# Interface mutations in a minibinder against archaeal ribosomal protein eL18

Target, large ribosomal subunit protein eL18: MGRKVTGPQDINVRRIIRQLENTRIKVWKEVASYLKKARRKRVEANLGRINRITNDGEVIVIPGKLLGTGMIDKKITIGALSWSKGAKRKAEEAGITLLELSDIVKQNPSGANVKLVC

Starting binder, 68 residues: HREIGRAKSFEEALEVARYLLAKRGLKVDMILAEGKGSYNVYELYDKDSRQIAKIILYDDGRYIIEVQ

Predicted structure:
């Protein structure tokens, strides 16, 4: 049991980590492991990069922050820990479903067909 | 090229893939991972979003690495 992410400053992240680990599902446990890393090592992914490597209808989870750089023309679902205002705006304009981690795990409890960006 | 072997973790298999890619002058920038029950598939992309390798890692530690 790792204790590197133990500060009181991020109780919401600790709650999400617990939620993910309690699923006992590989992909959700893997997301939790990335969130336990130091904040400076968390994943950051640009919409444009995600757009280029995904297909319509896919469910994508980012164990970190979604950034708004680039173009998005895919109809996908993205779950992330956080996102920039630019990422949110572009997602809304493109009709992309953007979810908090707690919500995407509830909508996909088995983890089937969920793709993890790392 | 296809490399078959065994690893104790994804990180070990990834290091083999990075080594094979480095010999070809290729560098991994982003990884997309998906579980398929008894195995995981990892698609490895370069900075230009081109897929340069794929890792299939089984629960028992066997792996298959395909370099594009």
């Amino acid at each position: 049991m790792g204790r590197k992410v133990t500060g009181p400053q991020d109780i919401n992240v600790r709650r999400i980590i617990r939620q993910l680990e309690n699923t006992r599902i590989k992909v959700w446990k893997e997301v939790a492991s990335y969130l336990k890393k130091a904040r400076r090592k968390r994943v950051e992914a640009n919409l444009g990069r995600i757009n280029r490597i995904t297909n319509d209808g896919e469910v994508i989870v980012i164990p970190g922050k979604l950034l708004g750089t680039g173009m998005i023309d895919k109809k996908i679902t993205i779950g992330a820990l956080s996102w920039s205002k630019g990422a949110k705006r572009k997602a809304e304009e493109a009709g992309i479903t953007l979810l908090e981690l707690s919500d995407i795990v509830k909508q996909n409890p088995s983890g089937a067909n969920v793709k993890l960006v790392c | 090229h296809r490399e078959i072997g065994r690893a104790k973790s994804f990180e070990e298999a990834l290091e083999v893939a990075r080594y094979l890619l480095a010999k070809r002058g290729l560098k991994v920038d982003m990884i997309l991972a998906e579980g398929k029950g008894s195995y995981n598939v990892y698609e490895l992309y370069d900075k230009d979003s081109r897929q340069i390798a794929k890792i299939i890692l089984y629960d028992d530690g066997r792996y298959i690495i395909e370099v594009q």

Binder strand 2 paired with the target's C-terminal strand, with backbone hydrogen bonds from Ile31 to target Cys118 and from Ala33 to target Leu116. Alongside lay the target's hydrophobic Ile53 and Val117 and its basic Lys26, Arg49, Arg52 and Lys115.

All structures and binding changes here were computed, not measured. Each mutant was built on and compared with the parent, the best design up to that point.

## The paired strand and the loop by target Arg49

With D29V+M30Q, predicted binding went down sharply. In the parent, Asp29 formed a salt bridge with target Arg49, and Met30 rested against target Arg49, Ile53 and Val117. The mutant could not be placed reliably, perhaps for lack of the charge, the hydrophobic side chain or both.

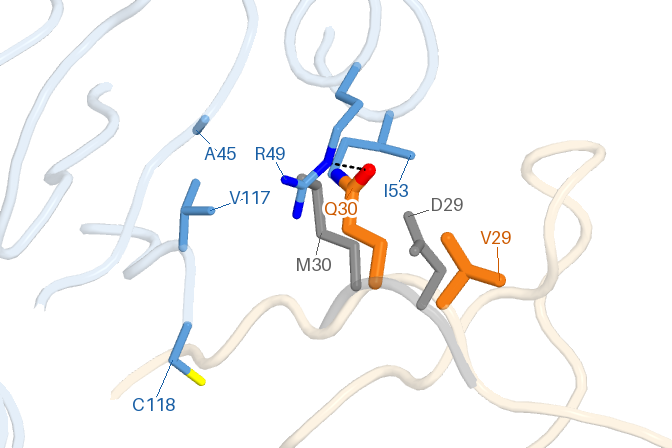
D29V+M30Q near target Arg49, Ile53 and Val117, with old side chains gray, new ones orange and target residues blue. These views use one predicted model apiece and draw its polar contacts as dashes; the description keeps to bonds found in a majority of the models.

Modelled binding for L32M+A33I seemed weaker than the parent's. Met32 kept target Lys115 but traded Val117 for Ile53. Ile33 retained the backbone bond and touched target Leu116 and Cys118, while binder Ile31 lost its packing against Cys118, suggesting competition for space.

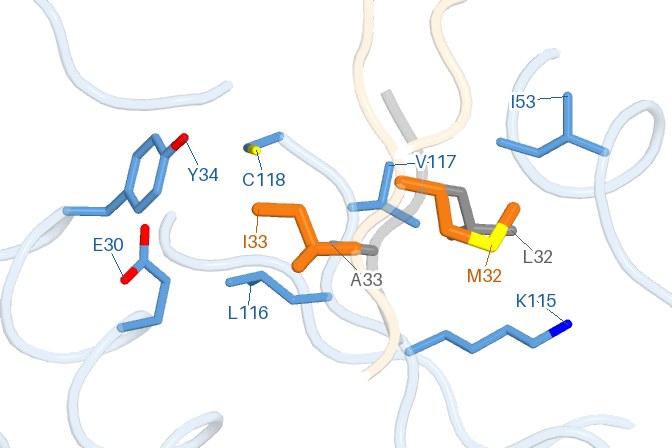
L32M+A33I beside target Ile53, Lys115, Leu116 and Cys118.

For L32E+S49A against the parent, the predicted advantage lay heavily with the parent. No dependable complex emerged. Glutamate put a charge where Leu32 had met target Lys115 and Val117, and alanine removed the hydroxyl of binder Ser49, which had hydrogen-bonded to target Arg49.

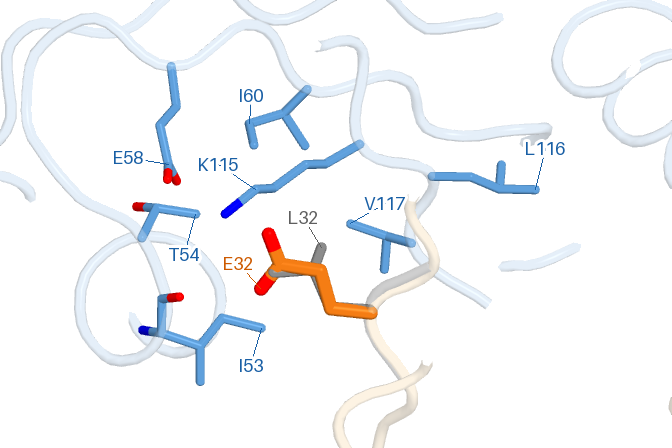
L32E overlaid on the parent's pose, near target Ile53, Lys115 and Val117.

Per the model, E43K+S49L moved binding upward, and this mutant became the parent. Binder Leu49 exchanged serine's hydrogen bond for packing across target Arg49, Arg52 and Ile53. The backbones of binder Lys47 and Asp48 bonded to target Arg49 and Arg52 respectively, while binder Asp46 lost its bond and Leu32 left target Val117. Position 43 had no lasting target contact, so leucine was the likelier contributor.

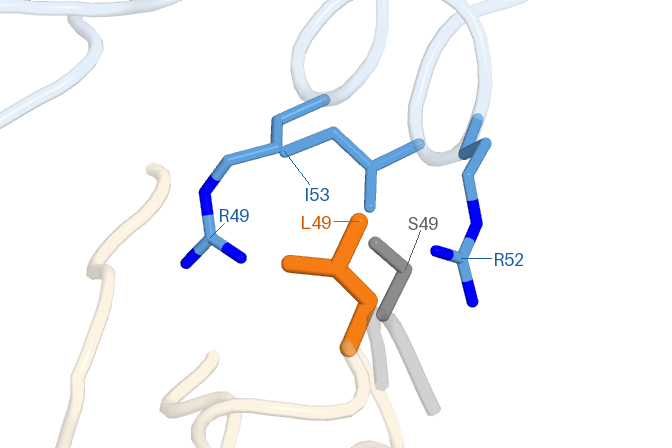
S49L beside target Arg49, Arg52 and Ile53.

## Binder strands 2 and 3

For E34K+K47R, expected binding was far weaker than the parent's, and the binding mode was unresolved. Glu34 had lain against target Lys115, where lysine might be repelled. Lys47 had bonded through its backbone, leaving the arginine's role unclear.

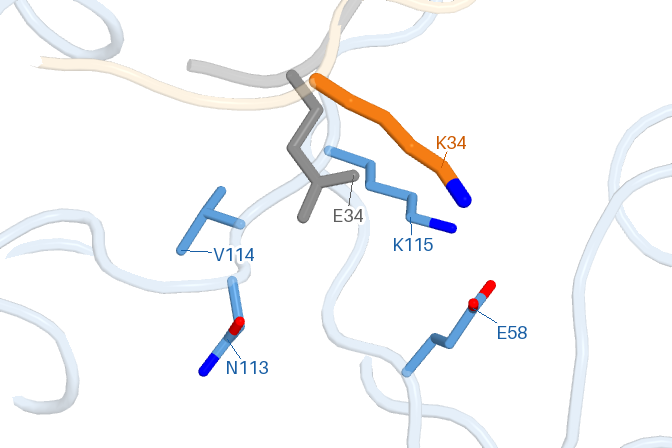
E34K overlaid on the parent's pose, near target Lys115.

Swapping in I31Y+Y39D gave a much weaker predicted binder, with no trustworthy placement. Ile31 had fitted against target Cys118, whereas Tyr39 only grazed target Lys26. A bulky ring at position 31 may have disturbed the strand pairing.

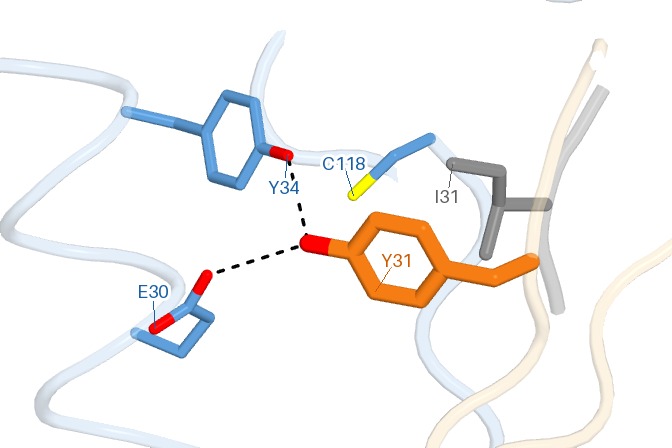
I31Y near target Glu30, Tyr34 and Cys118.

With A33F+E34S, computed binding fell steeply, and the model found no convincing arrangement. Phenylalanine may have crowded the spot where Ala33 bonded to target Leu116, while serine removed the long acidic side chain beside target Lys115.

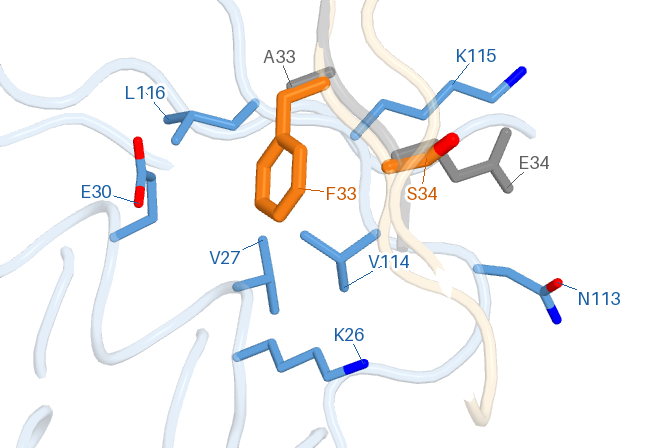
A33F+E34S near target Glu30, Lys115 and Leu116.

Predicted binding for A33I+Y39V looked far weaker than the parent's. Ile33 kept the backbone bond and added contacts with target Glu30, Leu116 and Cys118, and binder Glu34 gained a salt bridge to target Lys115. Val39 had no lasting contact, and binder Leu49 left target Ile53. These shifts did not readily explain so large a drop.

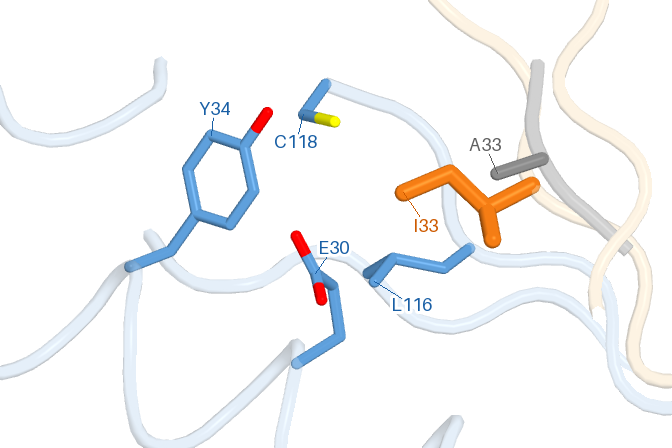
A33I among target Glu30, Tyr34, Leu116 and Cys118.

Between D29E+Y42H and the parent, the prediction strongly favored the parent. Glu29 kept the charge but lost the salt bridge to target Arg49, suggesting that side-chain length mattered. A hydrogen bond from His42 to target Glu30 and contact between binder Asn40 and target Lys26 did not compensate.

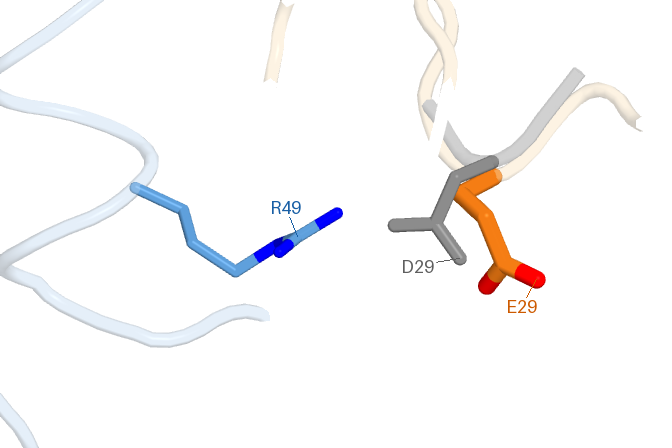
D29E beside target Arg49.

## The binder loops and the target helices

Modelled binding moved downward after S38W+D48Q. Ser38 had brushed target Lys26, but tryptophan found no steady partner. Gln48 kept the backbone bond to target Arg52, and binder Glu34 gained a salt bridge to target Lys115. The contacts left the decline unexplained.

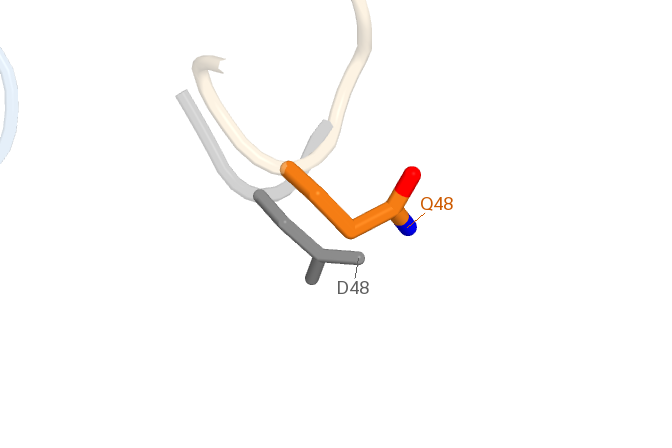
D48Q, with no target residue close enough to be drawn.

L32V+L49A was expected to bind far more weakly than the parent. Val32 kept target Lys115 and added Ile53, but Ala49 reached only target Arg52, giving up Arg49 and Ile53. Binder Asp48 also lost its backbone bond. Alanine was probably too short to cover this patch.

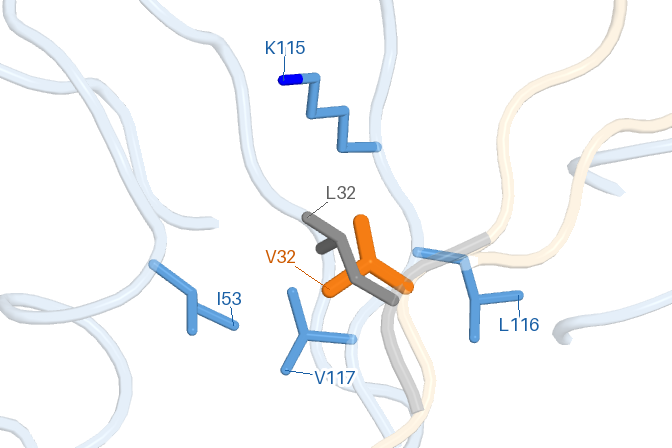
L32V near target Ile53, Lys115 and Val117.

Swapping in G35M+N40D produced a stronger predicted binder, which became the parent. Where glycine had made no lasting contact, Met35 lay across target Lys26, Val27 and Glu30. Asp40 turned asparagine's glancing contact with target Lys26 into packing and a salt bridge. Either gain may have outweighed the new proximity of binder Glu11 to the like-charged target Glu30.

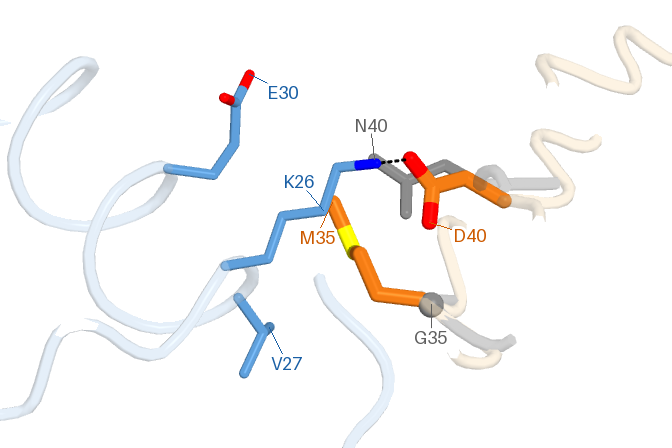
G35M+N40D against target Lys26, Val27 and Glu30.

## Target Ile53 and the C-terminal strand

With A33V+Y45R, predicted binding went down. Val33 kept the backbone bond and added packing against target Leu116, and Arg45 touched target Ile53 as tyrosine had. Binder Glu34 gained a salt bridge to target Lys115, but Leu32 lost the contact it made with target Ile53 in this parent. Branching at 33 or positive charge near the target's arginines may have been responsible.

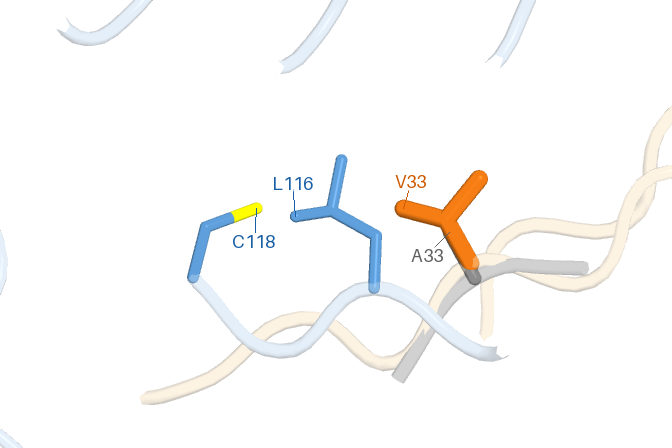
A33V beside target Leu116 and Cys118.

Computed binding for L32N+D40P seemed far below the parent's, with no reliable complex. Asparagine made Leu32's contact surface for target Ile53 and Lys115 polar. Proline removed the acid that had paired with target Lys26 and may also have distorted binder strand 3.

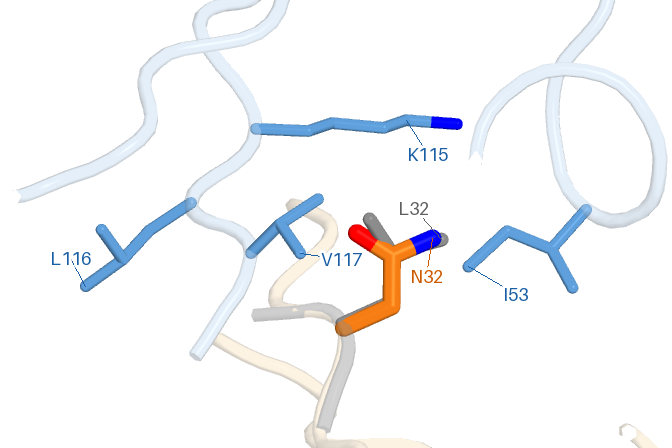
L32N overlaid on the parent's pose, near target Ile53 and Lys115.

For I31W+L49F against the parent, the modelled advantage went to the parent. Trp31 held target Cys118 and reached Tyr34, but Phe49 lost target Ile53. Binder Met30, Leu32 and Lys47 also lost contacts with target Val117, Ile53 and Arg49 respectively, as though the larger rings had shifted the interface.

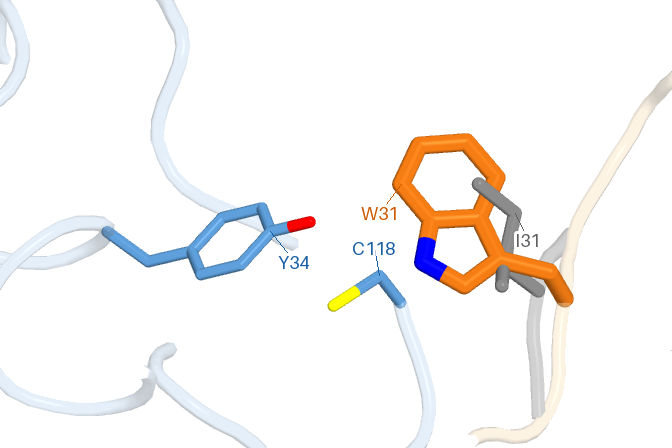
I31W beside target Tyr34 and Cys118.

Per the model, F10L+E34R moved binding far downward, leaving the binder's position uncertain. Phe10 had only skimmed target Glu30 and Tyr34. Arg34, like the earlier lysine, brought positive charge toward target Lys115, making it the likelier cause.

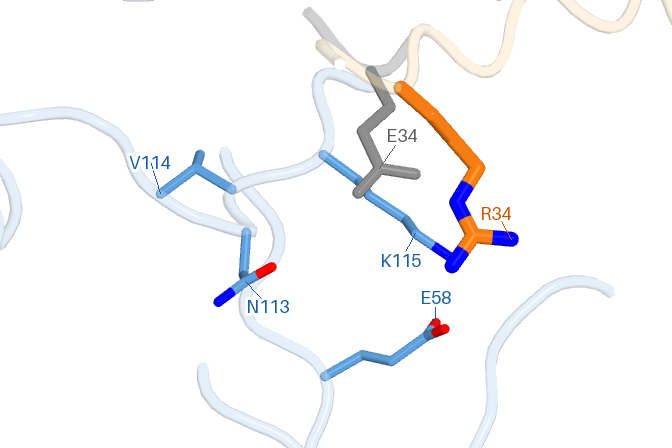
E34R overlaid on the parent's pose, near target Lys115.

## Around target Arg49 and Arg52

For M30S+D48N, expected binding was much weaker than the parent's. Ser30 still touched target Arg49 but lost Ile53 and Val117, probably leaving that hydrophobic surface poorly covered. The backbone bonds from binder positions 47 and 48 to the target's arginines also disappeared.

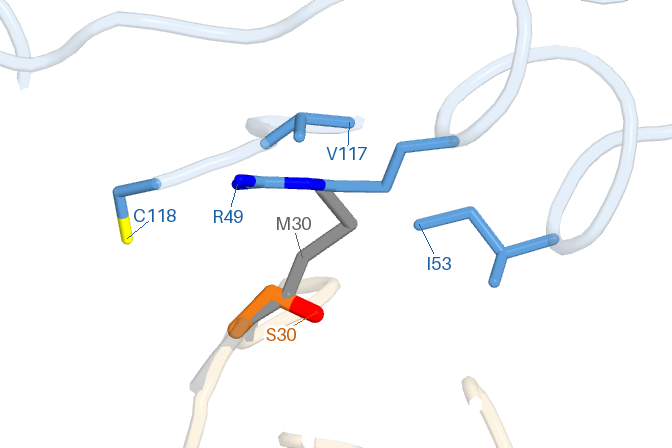
M30S near target Arg49, Ile53 and Val117.

Swapping in L32R+D48N left a far weaker predicted binder that could not be placed with confidence. Arginine probably suited neither of Leu32's target partners, hydrophobic Ile53 and positive Lys115. Replacing Asp48, whose backbone had bonded to target Arg52, may have contributed.

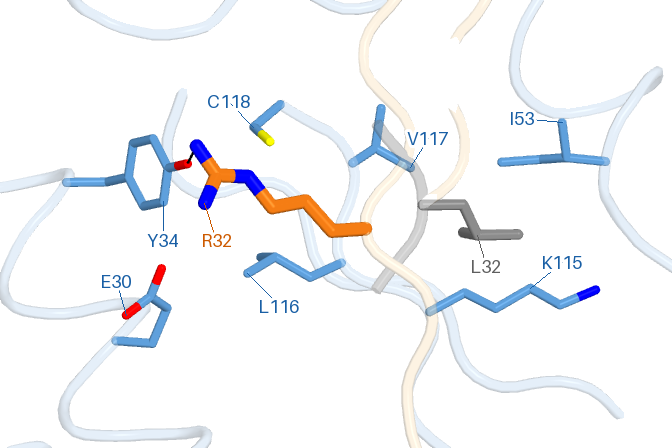
L32R near target Ile53, Lys115 and Val117.

With Y45F+L49D, predicted binding went up, and both mutations were kept. Phe45 preserved tyrosine's contact with target Ile53. Asp49 retained leucine's packing partners and added salt bridges to target Arg49 and Arg52, a plausible source of the gain. Binder Asp46 regained its backbone bond to target Arg49, while binder Lys47 and Asp48 lost their backbone bonds.

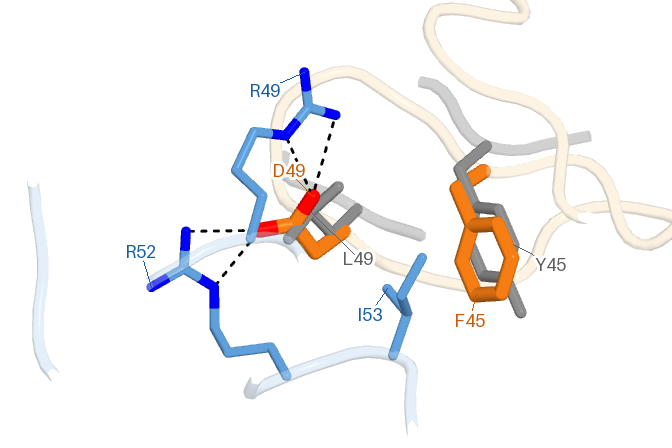
Y45F+L49D beside target Arg49, Arg52 and Ile53.

## The whole interface

The best design carried G35M+N40D+E43K+Y45F+S49D and was predicted to bind far better than the starting binder, with a confidently modelled interface.

Final sequence: HREIGRAKSFEEALEVARYLLAKRGLKVDMILAEMKGSYDVYKLFDKDDRQIAKIILYDDGRYIIEVQ

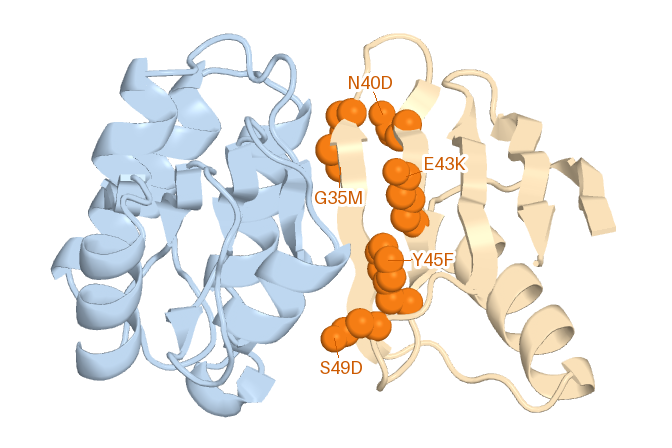
The final complex, with the target pale blue, the binder pale orange and side chains that differ from the start as orange spheres.

Because mutations came in pairs, preferences at single positions remained inferences. The predictions favored a binder strand paired with target Leu116 and Cys118, carrying hydrophobic Met30, Ile31 and Leu32 and a small Ala33. Around it, they favored Met35 on the helix bearing target Val27, and an aromatic residue at 45 against target Ile53. Acids suited the target's basic residues: binder Asp29 by Arg49, Glu34 by Lys115, Asp40 by Lys26, and Asp49 by Arg49 and Arg52.

The predictions disfavored mutants with polar residues at binder positions 30 or 32, aromatic rings at 31, larger side chains at 33, positive charge at 34, proline at 40 or alanine at 49. Even conservative replacements of Asp29 and Leu32 appeared only in mutants with weaker predicted binding.